# Editing a nanobody against a Flavobacterium nuclear transport factor 2 family protein

The binder covers a largely hydrophobic surface of helices and strands, edged with polar residues, on a nuclear transport factor 2 family protein from an unclassified Flavobacterium. Every structure and binding outcome here is computed, and none is measured.

Target: MNIKNKQLIKDVFTQVVESTVVDEKIIADFFHPKYQQNVDGVQLDYSGFIQHMKAQKGIISNITVNFRNIVAEDELVFTNHDVIVTKNDGTIIKIHVLGEFRIAEGKIISCDELTRLEQGAPEDHNIGSMTE

Starting nanobody: QVQLVESGGGLVQAGGSLRLSCAASGSNFRALIQGWYRQAPGKQRELVATIDSLGSTNYADSVKGRFTISRDNAKNTVYLQMNSLKPEDTAVYYCRHEGFGLGVLSAYWGQGTQVTVSS

Predicted starting complex, target first:
């Protein structure tokens, strides 16, 4: 169970998080319909997560995730990972993330993440300023 | 559900000052990057100022030296102090918060507050 649950979390980062497209069939394979997330005090359900992912794929050119540690016990998986985000305008953001994932019925049912900005690229006042 | 509420807009004479506020409604929300944008009629929304969670700030050239972005973490509020206002600063001002979760960089926008600078 622990090895399977750790692999599920690694696979969701590869197939969903680092993906350049939003594939709702793939997302449904990984995420329970009752999915709830809490990131730094912001709560989203399944549909809110999909909506935000679709919006951000229009401004992100690359996401790379590097795990420092991943551990599992029963239905829980904890991650300590780094994220590098490259926006279409060339901005690079580096974020350190601690995550708690709960698995039910072989799918992620909850995520609770704390994030810390390690590098926000100084952004010149460019012509390509984004509107959501 | 995060809601951002701007306040402090209004009508002001050229050379005057205004202070805009943006608070997250009913939430312990902590954004990684917060900013102010503005949109004049018929124009694209443009960046005015940003502040990140490390305290680093960035300003549009057109407002540098006149506007100051700041944050009060205890009140979960971001401010834009606008001094030496010019008619060309007339626009709807929007606050934006960026969060990051599960590989998603999420953006939240306020409803906007009108700033009108008369000559």
């Amino acid at each position: 169970m622990n090895i399977k649950n750790k692999q599920l979390i690694k696979d969701v980062f590869t197939q969903v998080v680092e993906s350049t497209v939003v594939d709702e069939k793939i997302i449904a394979d990984f995420f329970h319909p009752k999915y709830q997330q809490n990131v730094d005090g912001v709560q989203l359900d399944y549909s809110g997560f999909i909506q935000h992912m679709k919006a951000q794929k229009g401004i992100i050119s690359n996401i790379t995730v590097n795990f420092r540690n991943i551990v599992a016990e029963d239905e829980l998986v904890f991650t300590n990972h780094d994220v590098i985000v490259t926006k279409n305008d060339g901005t690079i953001i580096k974020i350190h993330v601690l995550g708690e994932f709960r698995i039910a019925e072989g799918k992620i049912i909850s995520c609770d993440e704390l994030t810390r900005l390690e590098q926000g690229a100084p952004e010149d006042h460019n012509i390509g300023s984004m509107t959501e | 559900q995060v809601q951002l509420v701007e306040s402090g807009g209004g009508l002001v004479q050229a050379g005057g000052s205004l202070r805009l506020s943006c608070a997250a409604s009913g939430s312990n929300f902590r954004a990684l990057i917060q900013g102010w944008y503005r949109q004049a009629p018929g124009k694209q929304r443009e960046l005015v100022a940003t502040i990140d969670s490390l305290g680093s700030t960035n300003y549009a050239d057109s407002v540098k030296g006149r506007f100051t972005i700041s944050r009060d973490n205890a009140k979960n509020t971001v401010y834009l102090q606008m001094n030496s206002l010019k008619p060309e600063d007339t626009a709807v001002y929007y606050c934006r918060h960026e969060g990051f979760g599960l590989g998603v960089l999420s953006a939240y926008w306020g409803q906007g507050t009108q700033v009108t600078v008369s000559s």

Numbering is sequential along each chain, with no antibody scheme. Edits are to the binder, and each mutant is made from and compared with the best design so far.

## S53I, L54H, N58K and V104M

In CDR2, Leu54 rests on target Leu117, Ser53 grazes it, and Asn58 skims Asp124 and His125. CDR3's Val104 packs against target Phe49, His52, Met53 and Gln56. By the model, this mutant is far less likely to bind. It has no reliable pose, and no single edit can be blamed.

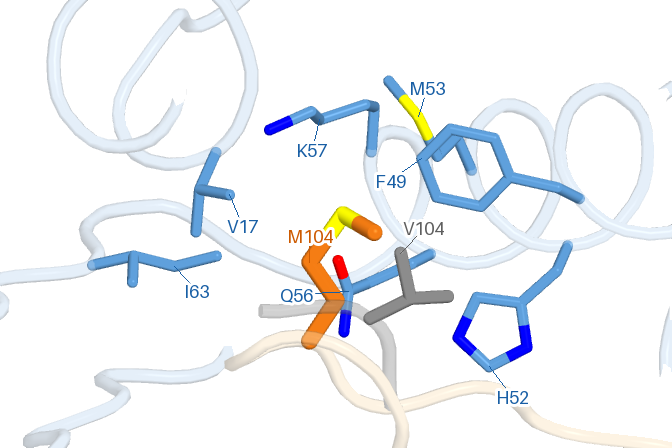
V104M near target Phe49, His52, Met53 and Gln56, with the old side chain gray, the new one orange and target residues blue. Only one of the repeated predictions is pictured each time, with dashes for its possible hydrogen bonds; some don't hold up in repeat predictions, and the text doesn't count them.

## F100D

Phe100 in CDR3 lies against target Val83, Val85 and Ile95. Predicted binding becomes far less likely, and the model cannot place the mutant with confidence. Burying a carboxylate among these aliphatic side chains probably costs hydration with nothing in return.

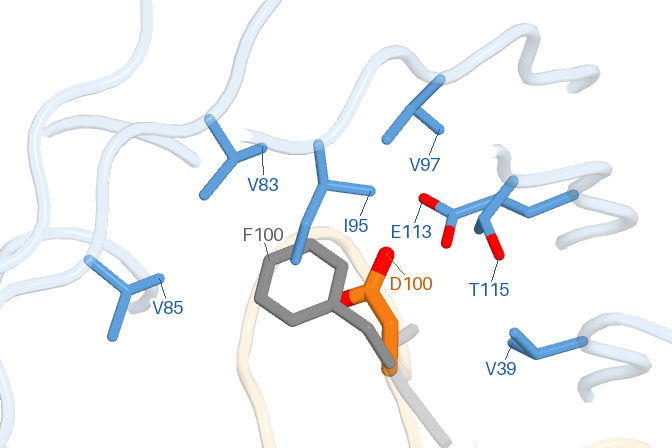
F100D near target Val83, Val85 and Ile95.

## Y108S

CDR3's Tyr108 covers target Val42 and His52. The model rates the mutant less likely to bind. The pose shifts and serine keeps no lasting contact, presumably being too short to replace the ring.

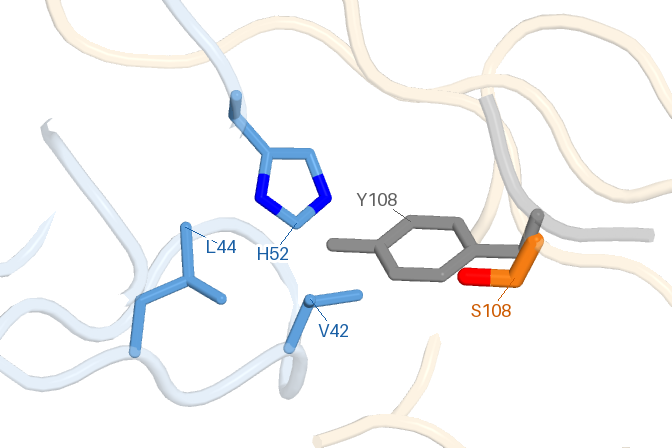
Y108S near target Val42, Leu44 and His52.

## S27Q, F100I and S106I

Ser27 in CDR1 brushes target Gly41. In CDR3, Phe100 contacts target Val83, Val85 and Ile95, and Ser106 meets His52. The modelled likelihood of binding is about the same, so the starting design stays.

Ile100 retains only target Ile95, Ile106 adds Leu44, and Gln27 remains peripheral. Binder Ile33 gains target Ile93, while binder Val2 leaves Val42. Position 100 seems to tolerate a smaller hydrophobe, though the other edits may compensate.

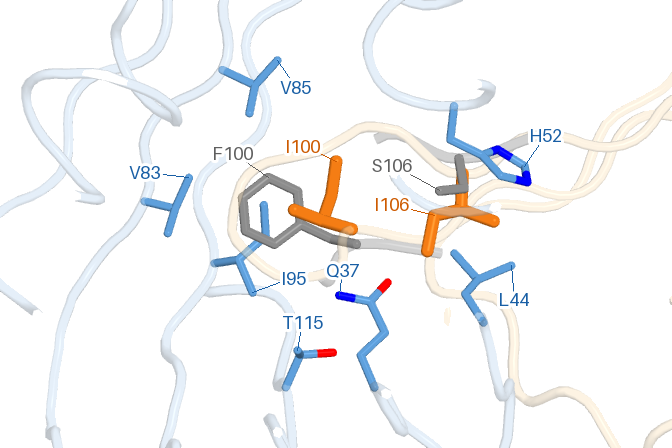
F100I and S106I near target Leu44, His52, Val83, Val85 and Ile95.

## N58G and G99H

CDR2's Asn58 skims target Asp124 and His125, and CDR3's Gly99 has no persistent partner. This mutant is more likely to bind, by the model, and becomes the best design so far.

His99 hydrogen-bonds to the target's Val39 backbone and packs on Val39 and Val42, while Gly58 stays marginal. Binder Leu47 gains target Ile127, and binder Tyr108 loses Val42. The histidine is the likelier contributor, although it is not tested alone.

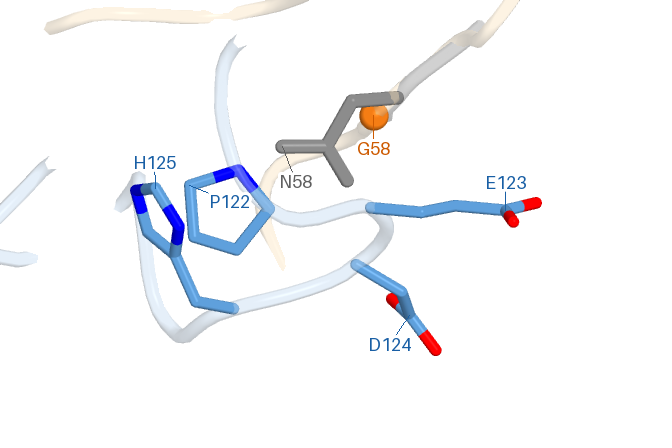
N58G near target Glu123, Asp124 and His125.

## V104T and S106Y

In CDR3, Val104 sits against target Phe49, His52, Met53 and Gln56, and Ser106 hydrogen-bonds to His52. The model finds binding about as likely as before, and neither edit is kept.

Thr104 bonds to the target's His52 backbone but packs only on Met53. Tyr106 bonds to target Gln37 and reaches Leu44. Binder Arg30 and His99 lose hydrogen bonds to the target backbone, so gains and losses may cancel.

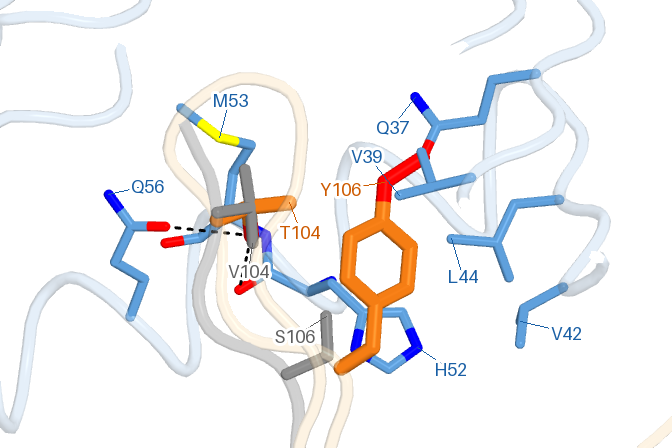
V104T and S106Y near target Gln37, Leu44, His52 and Met53.

## G101Y and Y108P

Within CDR3, Gly101 lightly touches target Val39 and Glu113, and Tyr108 leans on His52. Binding is far less likely in the model, which finds no dependable pose. Tyrosine may not fit where glycine sits, and proline both removes an aromatic contact and constrains the backbone.

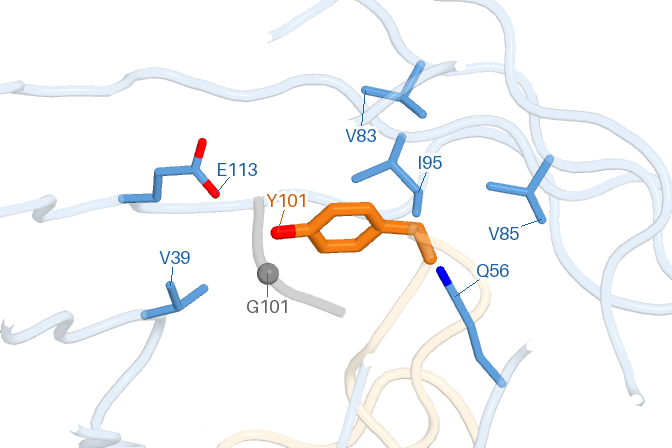
G101Y, laid onto the earlier design's pose, near target Val39 and Glu113.

## G103N and S106L

The backbone of CDR3's Gly103 hydrogen-bonds to target Gln56, and Ser106 bonds to His52. The pair leaves the nanobody far less likely to bind, by the model.

Asn103 bonds to target His81 and presses on Phe13, Val17 and Val83, while Leu106 only packs on His52. Binder Leu102 loses target Phe13 and Val17, and binder His99 loses its bond to Val39. The asparagine plausibly crowds its neighbor out of the hydrophobic pocket.

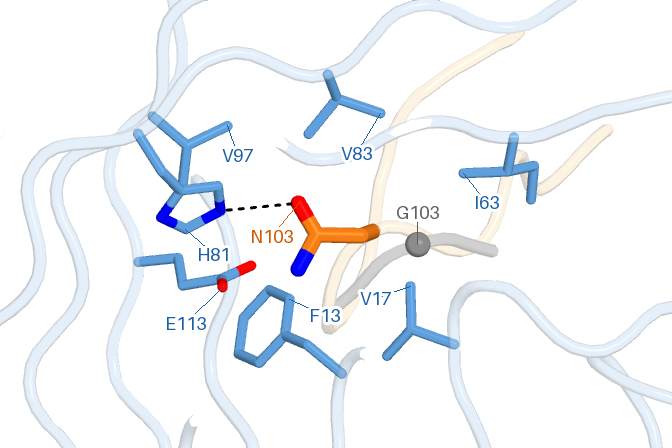
G103N near target Phe13, Val17, His81 and Val83.

## F29D, L32K, S56E and F100N

In CDR1, Phe29 contacts target Val42 and Leu32 contacts Ile95. CDR2's Ser56 grazes target Glu123, and CDR3's Phe100 covers Val83, Val85 and Ile95. The predicted chance of binding falls steeply, and no convincing pose emerges. Replacing hydrophobic anchors with polar or charged groups is the probable cause.

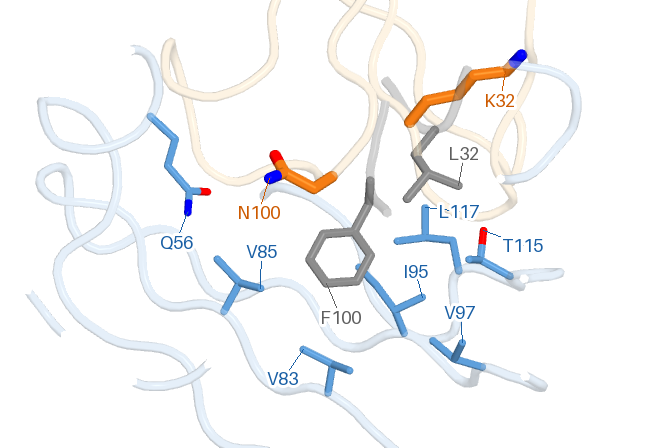
F100N and L32K, laid onto the earlier design's pose, near target Val83, Val85, Ile95 and Leu117.

## L54G and L105N

CDR2's Leu54 rests on target Leu117. CDR3's Leu105 packs on target Ile60 and Lys87, and its backbone bonds to Gln56. The model judges the mutant far less likely to bind and gives it no trustworthy pose. Both edits remove nonpolar surface, and either could be responsible.

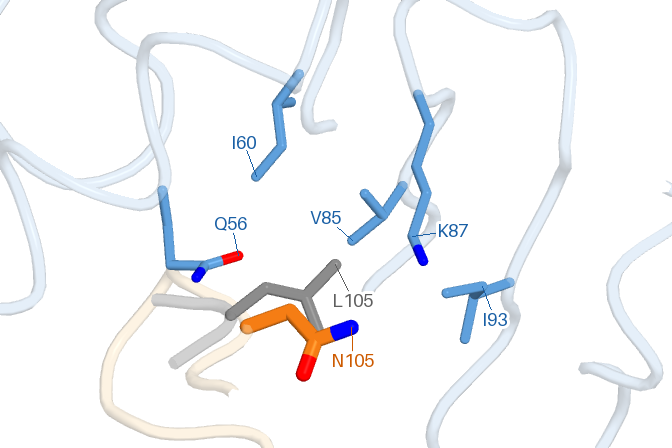
L105N near target Gln56, Ile60 and Lys87.

## L102F, V104I and A107E

In CDR3, Leu102 occupies a pocket of target Phe13, Val17, Phe31, Phe49, Phe101 and Cys111, with a backbone bond to Glu113. Val104 contacts target Phe49, His52, Met53 and Gln56, and Ala107 has no regular partner. The model rates binding more likely, and all three edits are carried forward.

Phe102 keeps the leucine's contacts and adds target Val12 and Tyr35. Ile104 keeps the valine's partners, and Glu107 packs on target Ile59. Fuller occupation of the aromatic pocket is a plausible reason, though the edits are not separated.

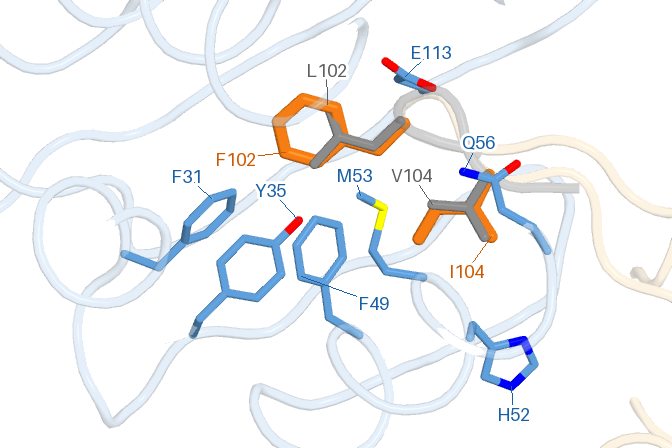
L102F and V104I near target Phe31, Tyr35, Phe49, His52 and Met53.

## F29Q and S106Y

CDR1's Phe29 lies on target Val42, and CDR3's Ser106 bonds to His52. This mutant is less likely to bind, by the model.

Gln29 trades target Val42 for bonds to the Asp40 and Gly41 backbone, and Tyr106 again bonds to Gln37. Binder Arg30 loses its links to target Asp40 and Thr115, including a salt bridge. Losing the ring at position 29 may outweigh the new polar contacts.

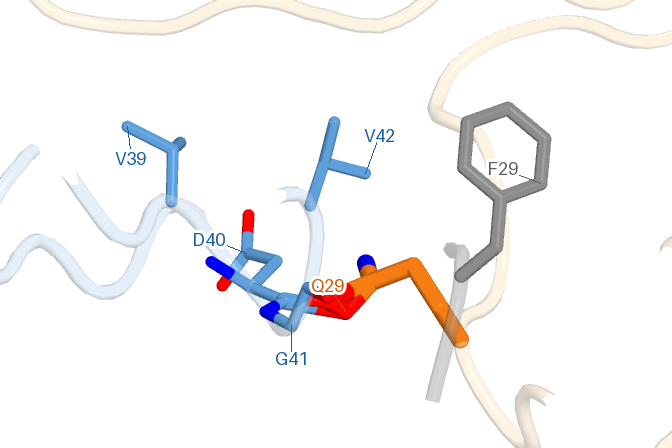
F29Q near target Asp40, Gly41 and Val42.

## N28F, L32H, G58N and S106Y

In CDR1, Asn28 brushes target Asp40 and Gly41, and Leu32 packs on Ile95. CDR2's Gly58 has no stable contact, and CDR3's Ser106 bonds to target His52. Predicted binding becomes more likely, making this the best design so far.

The pose shifts. His32 keeps target Ile95, adds Leu117 and bonds to Thr115. Tyr106 bonds to target Gln37 and covers Val39, Val42 and Leu44. Phe28 only grazes the target, and the restored Asn58 makes no lasting contact. Binder Arg30 again loses target Asp40 and Thr115, but binder His99 now bonds to both, which may compensate. Given its mixed history, Tyr106 cannot take sole credit.

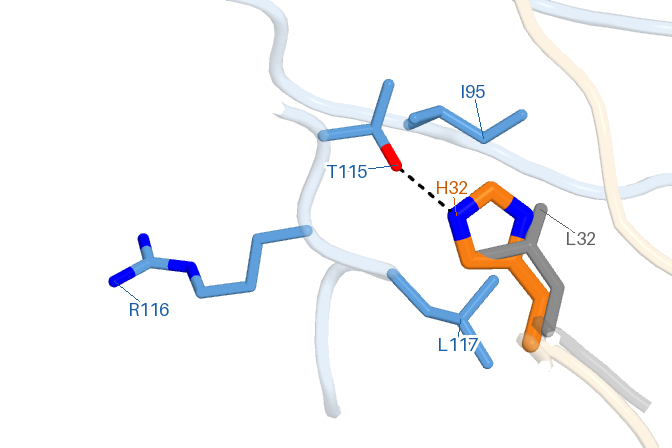
L32H near target Ile95, Thr115 and Leu117.

## F29Y

Phe29 in CDR1 still packs on target Val42. With the added hydroxyl, the nanobody is more likely to bind, by the model, and the edit is kept.

Tyr29 forms a backbone-to-backbone bond with target Asp40, and binder Val2 takes over Val42. Binder Leu105 gains packing on target Lys87 and loses it on Gln56. The hydroxyl has no evident partner, so the benefit may come from the loop settling differently.

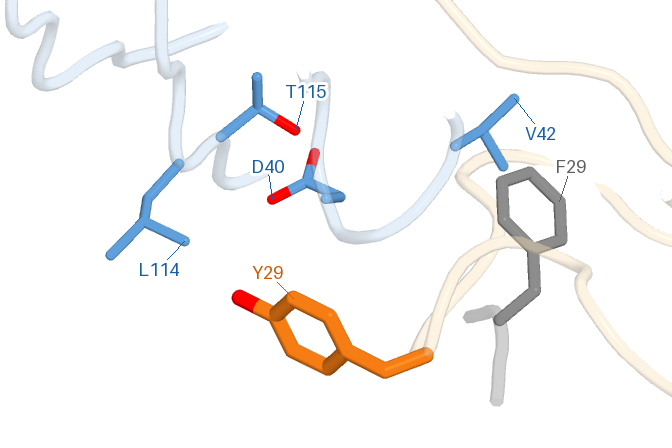
F29Y near target Asp40, Val42 and Thr115.

## G101A

CDR3's Gly101 lightly touches target Val39 and Glu113. The model finds this mutant less likely to bind. It takes a different pose, with Ala101 just brushing target Gln37, Val39 and Glu113. These contacts do not explain the loss, but the loop may need glycine's small size or backbone freedom.

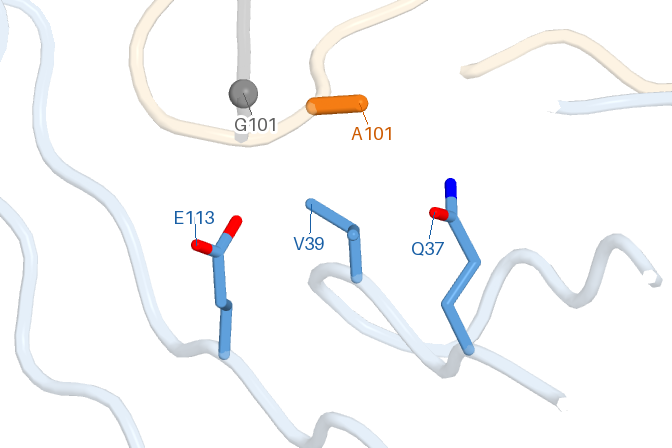
G101A near target Gln37, Val39 and Glu113.

## What the predictions favor

The best design overall carries N28F, F29Y, L32H, G99H, L102F, V104I, S106Y and A107E. By the model, it is far more likely to bind than the starting nanobody, and its interface is confidently predicted.

Final nanobody: QVQLVESGGGLVQAGGSLRLSCAASGSFYRAHIQGWYRQAPGKQRELVATIDSLGSTNYADSVKGRFTISRDNAKNTVYLQMNSLKPEDTAVYYCRHEHFGFGILYEYWGQGTQVTVSS

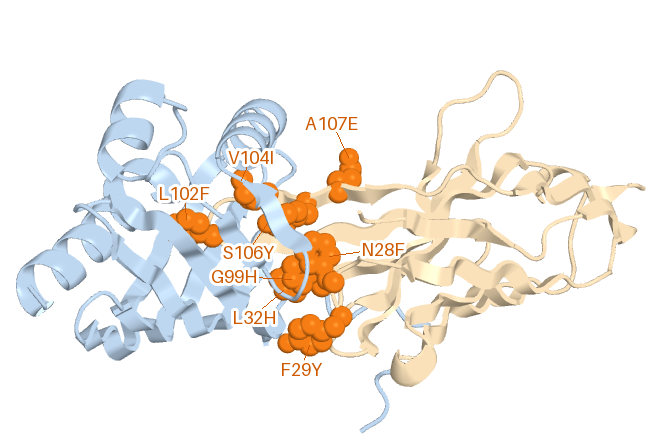
The final complex, with the target pale blue, the binder pale orange and side chains that differ from the start as orange spheres.

The predictions favor a hydrophobic CDR3. Phe102 fills the target's aromatic pocket, Phe100 covers Val83, Val85 and Ile95, Ile104 meets Phe49 and Met53, and Leu105 rests on Ile60. Binder positions 101 and 103 appear best left as glycine.

Around this core, the model favors rings that pack and hydrogen-bond: binder His32 and His99 at target Thr115, and Tyr106 at Gln37. Binder Tyr29 bonds to target Asp40 through its backbone, Leu54 covers Leu117, and Glu98 forms a salt bridge with Lys87.

The changes to avoid, on these predictions, are charged or polar side chains at binder position 100, added bulk at the two glycines, and removal of the leucines at 54 and 105 or the rings at 29 and 108. Of these, only F100D, G101A and Y108S are tested alone.